The binder, an antibody Fv, covered a patch on a bacterial CMP/dCMP-type deaminase domain-containing protein: the N-terminal tail and first helix, a loop running into a strand, and part of a later helix.

Target sequence: MIYMNQEIKEKLMRLAMKEAAKATKRGNPPFGAVLTDMDGNLIAKDYNTTNSKTDPTAHAQMNLIRQVTKKLKSQNLSDYCLVSNAQDCSMCFDAAIKANIKNFIFGYAEDHTLTPKITVFEMNERCEQKANIETGILKEECQKQIEEARKIVK

Starting Fv: VH: EVQLVQSGAEVKKPGESLKISCKGSGYSFTNYQIGWVRQMPGKGLEWMGIINPYSGRTRYSPSFQGQVTISADKSITTAYLQWSSLKASDTAMYYCARMNGFYGEKNSMLWGQGTLVTVSS VL: DIVMTQTPLSSPVTLGQPASISCRSSQSLEGILRSNALSWLQQRPGQPPRLLIYEASKRASGVPDRFSGSGAGTDFTLKISRVEAEDVGVYYCMQSLQFPITFGGGTKVEIK

The predicted pose of the binder on its target:
Amino acid sequence: MIYMNQEIKEKLMRLAMKEAAKATKRGNPPFGAVLTDMDGNLIAKDYNTTNSKTDPTAHAQMNLIRQVTKKLKSQNLSDYCLVSNAQDCSMCFDAAIKANIKNFIFGYAEDHTLTPKITVFEMNERCEQKANIETGILKEECQKQIEEARKIVK
Amino acid sequence: EVQLVQSGAEVKKPGESLKISCKGSGYSFTNYQIGWVRQMPGKGLEWMGIINPYSGRTRYSPSFQGQVTISADKSITTAYLQWSSLKASDTAMYYCARMNGFYGEKNSMLWGQGTLVTVSS
Amino acid sequence: DIVMTQTPLSSPVTLGQPASISCRSSQSLEGILRSNALSWLQQRPGQPPRLLIYEASKRASGVPDRFSGSGAGTDFTLKISRVEAEDVGVYYCMQSLQFPITFGGGTKVEIK
Repeated sequence: MIYMNQEIKEKLMRLAMKEAAKATKRGNPPFGAVLTDMDGNLIAKDYNTTNSKTDPTAHAQMNLIRQVTKKLKSQNLSDYCLVSNAQDCSMCFDAAIKANIKNFIFGYAEDHTLTPKITVFEMNERCEQKANIETGILKEECQKQIEEARKIVK
Repeated sequence: EVQLVQSGAEVKKPGESLKISCKGSGYSFTNYQIGWVRQMPGKGLEWMGIINPYSGRTRYSPSFQGQVTISADKSITTAYLQWSSLKASDTAMYYCARMNGFYGEKNSMLWGQGTLVTVSS
Repeated sequence: DIVMTQTPLSSPVTLGQPASISCRSSQSLEGILRSNALSWLQQRPGQPPRLLIYEASKRASGVPDRFSGSGAGTDFTLKISRVEAEDVGVYYCMQSLQFPITFGGGTKVEIK
């Protein structure tokens, strides 16, 4: 259960967007993420490094999960919330599910940014234990950020 | 002005109930956790528990779990510490403290002035 | 629970001389964001605690620069470069890395 008010969710999304801006500045796709506890205390942050590391799996969410599980020496992230400026791709959502993340907040959650076009909503419907997915936090700002960055980095 | 103002000193007998308060002002009350700290006469500081005043979610230090109740009323920006049955060993100074902000804000800790609770027969 | 051990218990100091207080934690206080979740508090006689240092080394607003914090991991130090009469009181280290939040036992600084 997420114990955050709207103002806290928006501030966390701005931190995810700040990570996304770092990705773009370094020549990567414009995606960033933060991990929080259920009250909104910031735990970690990361950004996409697929181009700079020549690694198609180095998505913001993948980097974040690897960072946190290594530091905590635990594969179980069930007490955390993953906040991303865009909907997770199918790889990132499945990785988060494997780490037992049950709570997700997305900014811009349209599916035409996904490759492959498999939505977290479709995947979640097939899960025995369903994740809590909230969308639309700073949606228009996240959309604009992604669209502007894609004019520069593809 | 950002401040925490606690209710006044209390003199009670064993077995009585008590609810003391901590009113926050000058800031967005629901953006920060509130903690309660006990200081027994001549002793150090002991963390009792914390509350998220937006949700009412609490976490207690093990030695205080089941011994006190922490609550908040966000409509009046006030946190509470409450005993159903006081003991003489509850005689202490009690502080509330505003913790760092939820989204990673640091350097935001603030302490109330303290509430002296005296429990004697 | 993370145990915080503070030394010395008492630090009588000649006015104008330095004081140094040590805090050791039972496990590293370095968080994932690489900051150390260690604070120093000052409690003057008859007053509530006051935040002096956060993140091991950062001074809180309004804290004089004669106070400095250092250390990382499990070992932390608070230094007062020149003790003044107003610095009399008890100093506590506090970890906020994980719940329950825990304090050191305190160090009483007094003028001899």

All structures and effects here came from computational prediction rather than measurement, and real binding may differ. Numbering is sequential along each chain, with no antibody scheme applied.

At the start, heavy T30 and N31 hydrogen-bonded to target N5, with heavy N31 also reaching target E7. In CDR-H2, heavy Y54, S55 and R57 gathered around target Y3, while heavy N52 and R57 held target D39 through a hydrogen bond and a salt bridge. In CDR-H3, heavy F102 paired its backbone with target N41 and L42, and heavy Y103 lay against target K11 and L12. Light I32 rested on the later helix and light L33 on the strand.

The first variant, light L97K, was predicted to impair binding. Neither leucine nor lysine at this CDR-L3 position kept a contact with the target, so the contacts did not explain the loss.

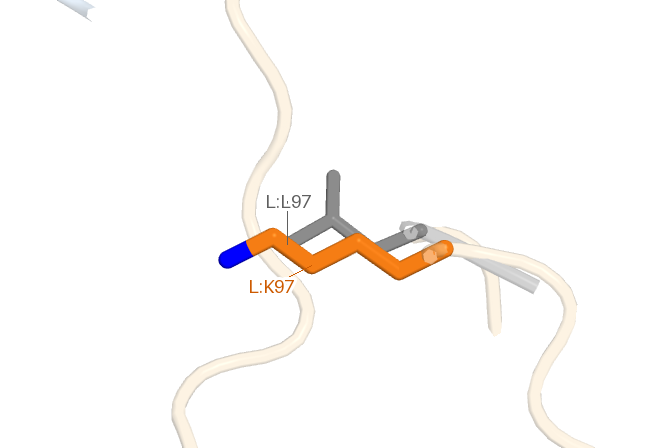
Light L97K, with the old side chain gray and the new one orange; target residues, blue in close-ups, are too distant to appear here. The close-ups each come from a single predicted structure, whose polar contacts are dashed; the text goes by what most predictions agree on, which may be fewer bonds.

Heavy G101P with light G31L/L33I was predicted to improve binding and became the working design. Heavy P101 grazed target G40 and N41, and light L31, like the glycine, only brushed target K71. Light I33 rested on target A44, where leucine had spanned L42 through K45, and light E30 gained a salt bridge to target K71. Replacing two glycines may have stiffened the loops, but no single edit could be credited.

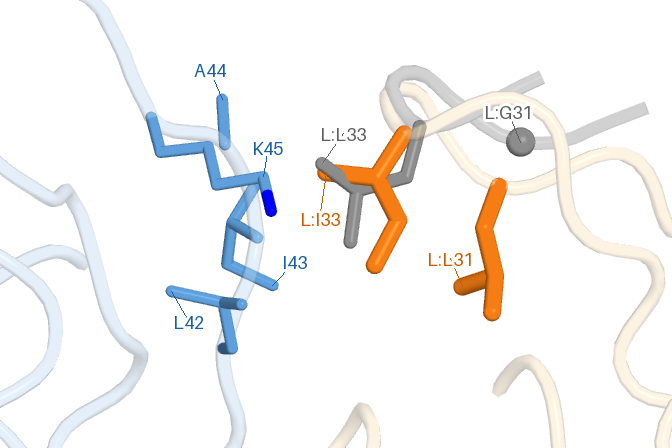
Light L33I and G31L with target L42, I43, A44 and K45.

Predicted binding was impaired by heavy Y54V. The tyrosine had lain along target Y3, M4 and N5, whereas valine scarcely reached the last two. A short, branched side chain probably could not replace the broad face that the ring offered the tail.

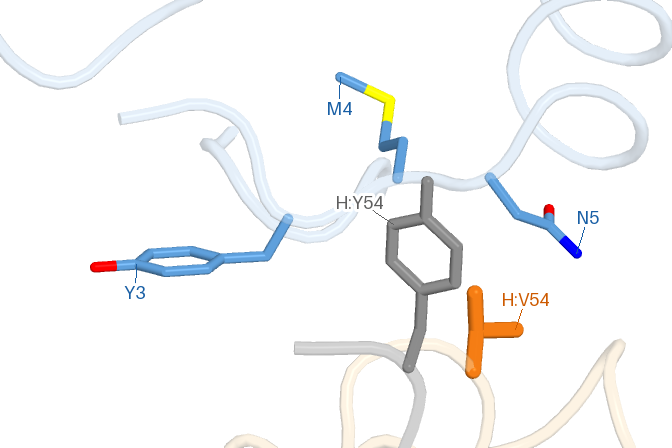
Heavy Y54V beside target Y3, M4 and N5.

Heavy S28F was predicted to impair binding severely. The serine had sat at the rim, just touching target E7, and with phenylalanine the complex could not be modelled reliably. A bulky ring may have suited this polar edge poorly, though there was no dependable structure to show it.

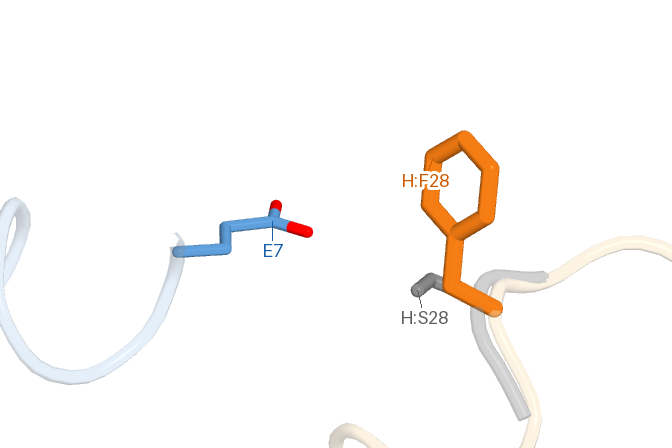
Heavy S28F near target E7.

Combining heavy T30Q with light R34W greatly impaired predicted binding. The threonine's hydrogen bond to target N5 gave way to a glancing contact from the longer glutamine, while light position 34 had no lasting target partner before or after. The lost bond was a plausible cause, but an indirect effect of the tryptophan could not be excluded.

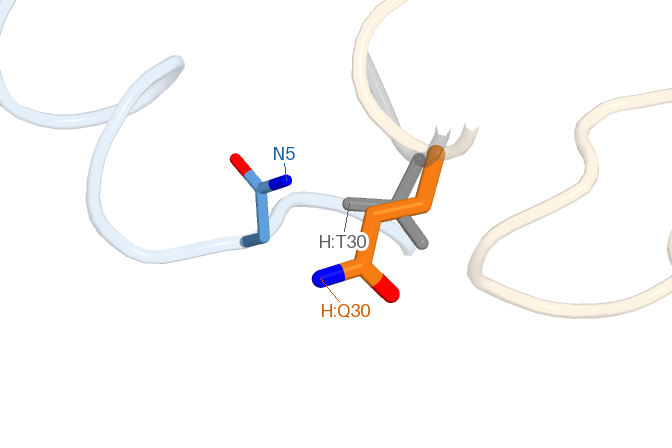
Heavy T30Q beside target N5.

The heavy P101Y variant was predicted to impair binding. Where proline had skimmed target G40 and N41, tyrosine pressed against target I8 and D39. Heavy T30 added a backbone hydrogen bond to target N5, but light E30 lost its salt bridge to target K71. The new contacts may have been worth less than that bridge or proline's restraint on the loop.

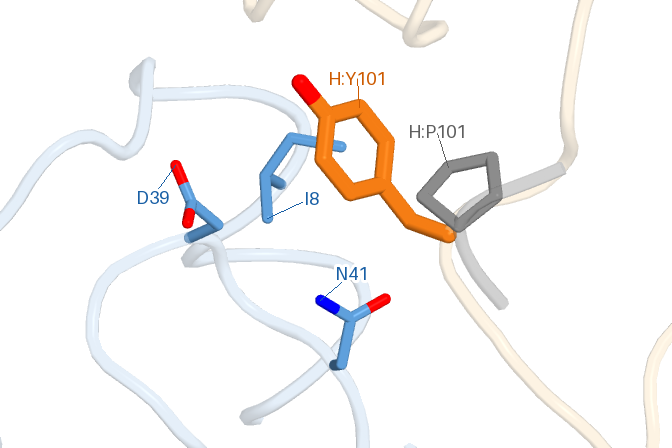
Heavy P101Y with target I8, D39 and N41.

Heavy S55A together with light I33L left predicted binding about the same, and neither was kept. Alanine met target Y3 as serine had, and the restored leucine spread from target A44 back across L42 through K45. Wider coverage of the strand brought no evident gain in this pairing.

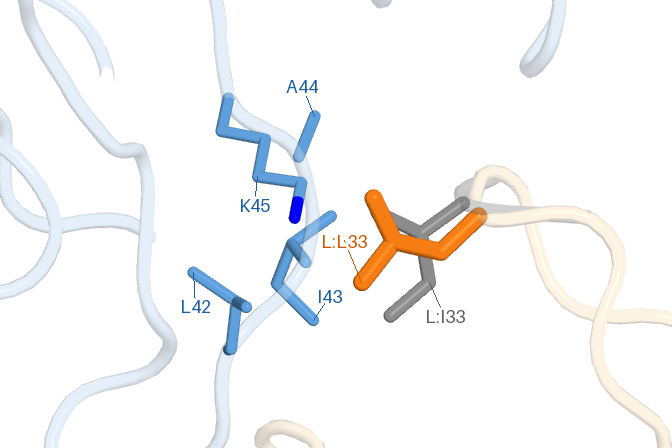
Light I33L along target L42, I43, A44 and K45.

Light R34H made little difference to predicted binding and was not carried forward. Neither side chain engaged the target consistently, which suggested that the arginine was dispensable.

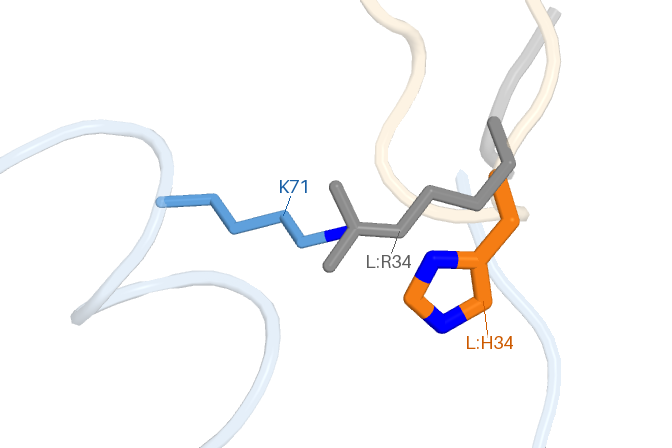
Light R34H with target K71.

With heavy P53T, binding was predicted to improve, and this variant became the working design. Neither residue held the target directly; elsewhere, light I33 picked up target L42 and heavy F102 lost target I8. The edit lay between heavy N52 and Y54, both on the tail, so removing proline may have let CDR-H2 settle more favorably, although the contacts gave no clear explanation.

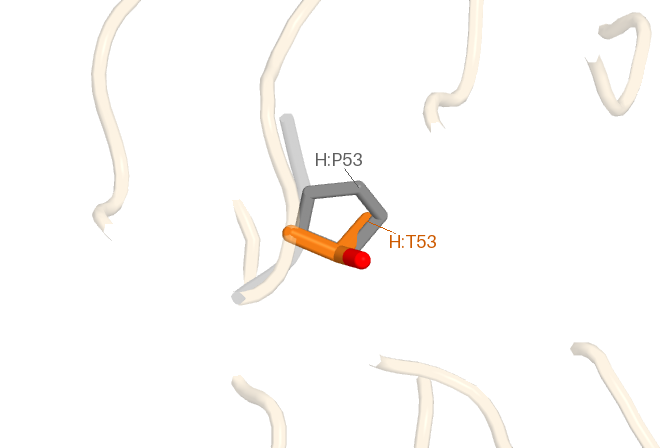
Heavy P53T, with no target residue near enough to draw.

Heavy K106E plus light R34G was predicted to improve binding, and both edits joined the working design. Neither position had a persistent target contact before or after, and light I32 lost touch with target Q67. Both edits removed positive charge, which might suit a surface bearing target K11, K18, K45 and K71. That remained an inference: the edits were not separated, and replacing the same arginine with histidine had changed little.

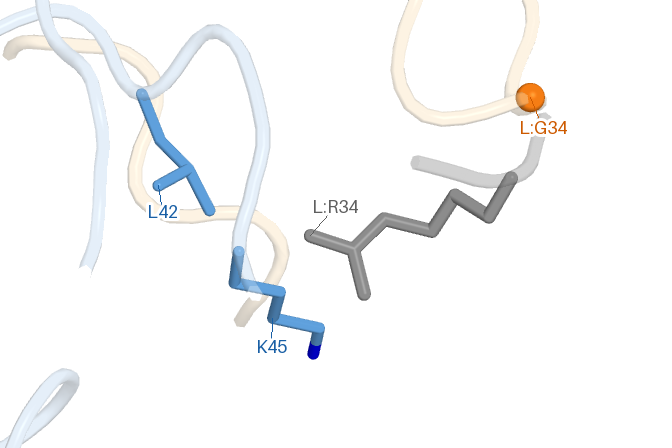
Light R34G near target L42 and K45.

Heavy N31Y/F102I with light E30Y was predicted to impair binding by a wide margin. Heavy Y31 gave up the asparagine's hydrogen bonds to target N5 and E7, instead lying along the first helix and bonding to target K11. Heavy I102 touched target L12 but lacked the phenylalanine's packing and backbone bonds at target N41 and L42, and heavy Y103 came away from target K11 and L12. Light position 30, by now without a steady partner, gained none. The pattern suggested a displaced CDR-H3, uncompensated by new contacts from heavy S28 and P101, though the responsible edit was not isolated.

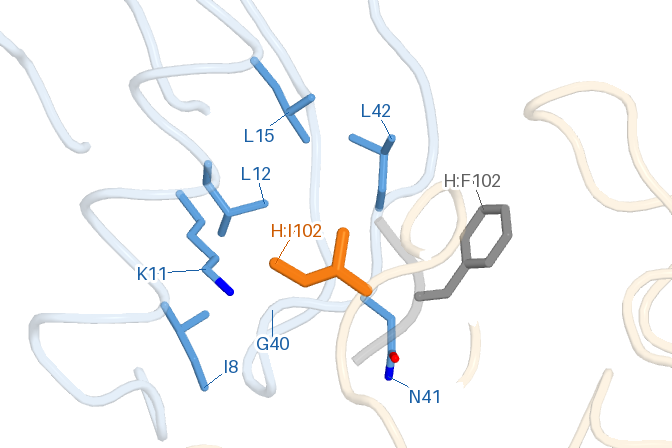
Heavy F102I among target I8, K11, L12, L15, G40, N41 and L42.

For heavy N52F with light E30D/I32Q, the prediction was sharply impaired binding. The Fv could not be placed with confidence, so only the old contacts offered clues. Heavy N52 had hydrogen-bonded to target D39 and the backbone of target Y3, which a phenylalanine side chain cannot do. Light I32 had nestled among target I43, V68, K71 and L72, a largely nonpolar patch probably less suited to glutamine. Light E30 had held no regular contact, and the loss could not be apportioned.

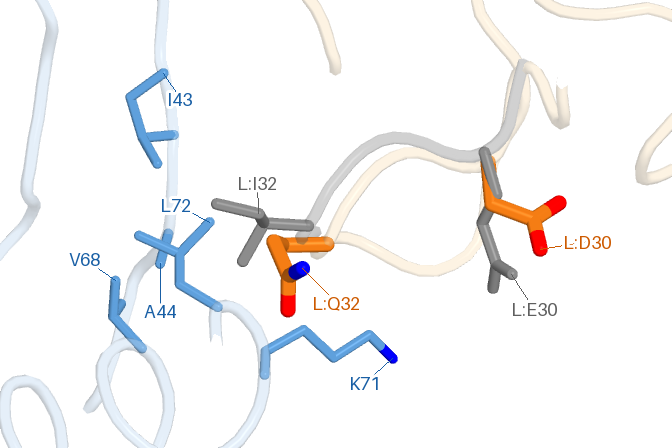
Light I32Q and E30D, laid onto the earlier design's pose, with target I43, A44, V68, K71 and L72.

Heavy S55A alone was predicted to leave binding essentially unchanged and was not adopted. Both side chains sat against target Y3, so the hydroxyl apparently contributed little.

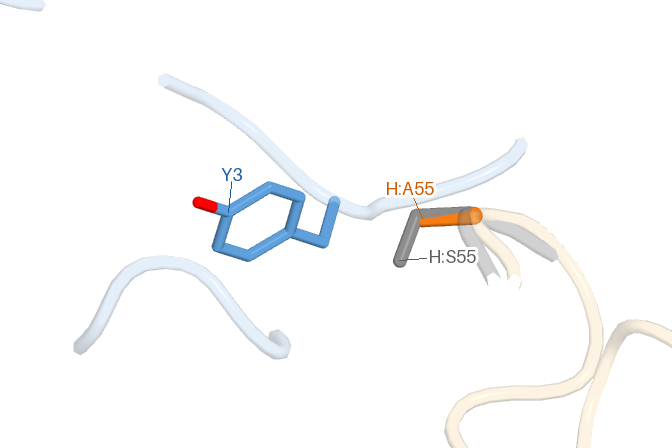
Heavy S55A beside target Y3.

Pairing heavy P101R with light I33L impaired predicted binding. Proline had rested on target N41, whereas arginine reached target I8 and bonded to the backbone of target D39. Heavy F102 gained contacts on the first helix but lost its backbone bonds to target N41 and L42. Light L33 covered the strand without the backbone bond that isoleucine had by then formed to target I43. Since the leucine had been tolerated earlier, suspicion fell more on the arginine, though the background had changed.

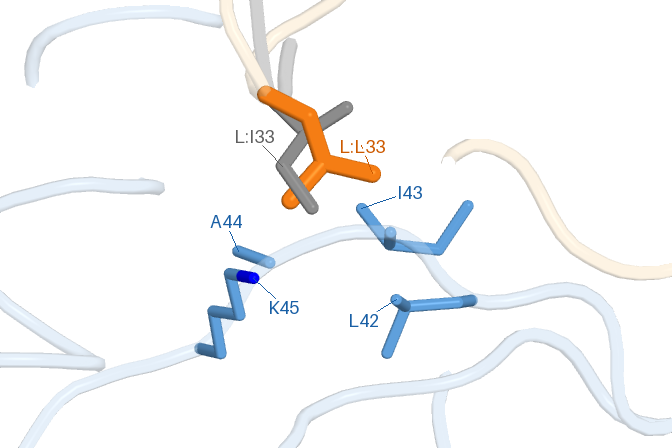
Light I33L with target L42, I43, A44 and K45.

Heavy N52I/Y103H was predicted to impair binding drastically, and no reliable arrangement of the complex emerged. Isoleucine could not supply the asparagine's side-chain hydrogen bonds to target Y3 and D39, and histidine offered target K11 and L12 a smaller, more polar ring. Either edit or both could have been responsible.

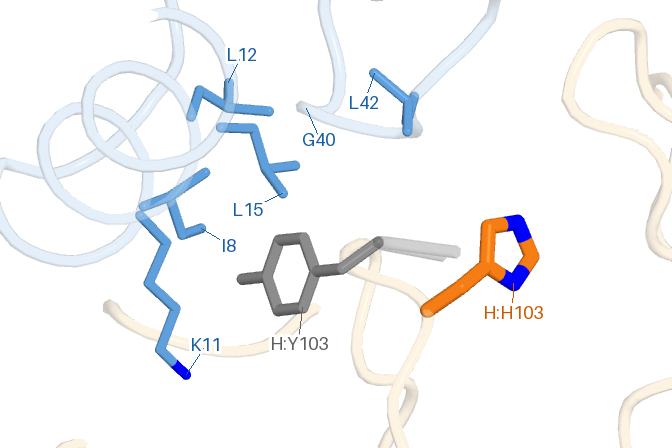
Heavy Y103H among target I8, K11, L12, L15, G40 and L42.

The best design overall carried heavy P53T/G101P/K106E and light G31L/L33I/R34G. It was predicted to bind far better than the starting Fv, with a confidently modelled interface.

Final Fv: VH: EVQLVQSGAEVKKPGESLKISCKGSGYSFTNYQIGWVRQMPGKGLEWMGIINTYSGRTRYSPSFQGQVTISADKSITTAYLQWSSLKASDTAMYYCARMNPFYGEENSMLWGQGTLVTVSS VL: DIVMTQTPLSSPVTLGQPASISCRSSQSLELIIGSNALSWLQQRPGQPPRLLIYEASKRASGVPDRFSGSGAGTDFTLKISRVEAEDVGVYYCMQSLQFPITFGGGTKVEIK

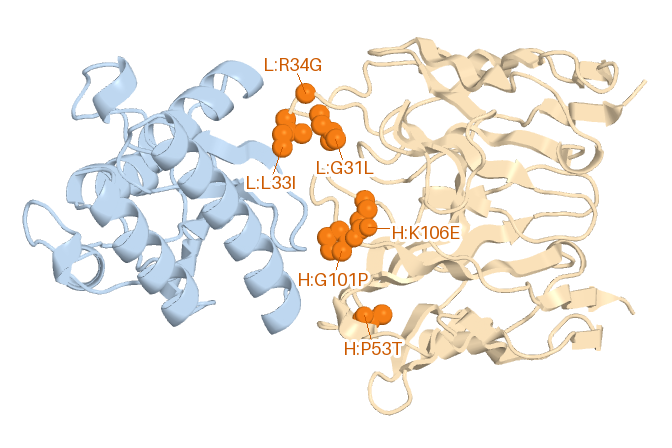
The final complex, with the target pale blue, the binder pale orange and side chains that differ from the start as orange spheres.

Taken together, the predictions favored short hydrogen-bonding side chains at heavy 30, 31 and 52, facing target N5, E7 and D39. Along the tail they favored an aromatic ring at heavy 54 and accepted serine or alanine at heavy 55. The preferred CDR-H3 had proline at heavy 101, heavy F102 backbone-bonded to target N41 and L42, and heavy Y103 against the first helix, while aliphatic residues at light 32 and 33 covered the later helix and strand. Heavy R57 formed a salt bridge with target D39, and heavy E105 with target K11 and K18, though neither was varied. Away from direct contact, the predictions favored threonine at heavy 53 and possibly less positive charge.

Several of these preferences rested on combined edits. With that caution, the predictions argued against bulk at heavy 28 or 101, lysine at light 97, shrinking heavy Y54, nonpolar replacements for heavy N52, and extra side-chain contact bought at the cost of backbone hydrogen bonds to the target's loop and strand.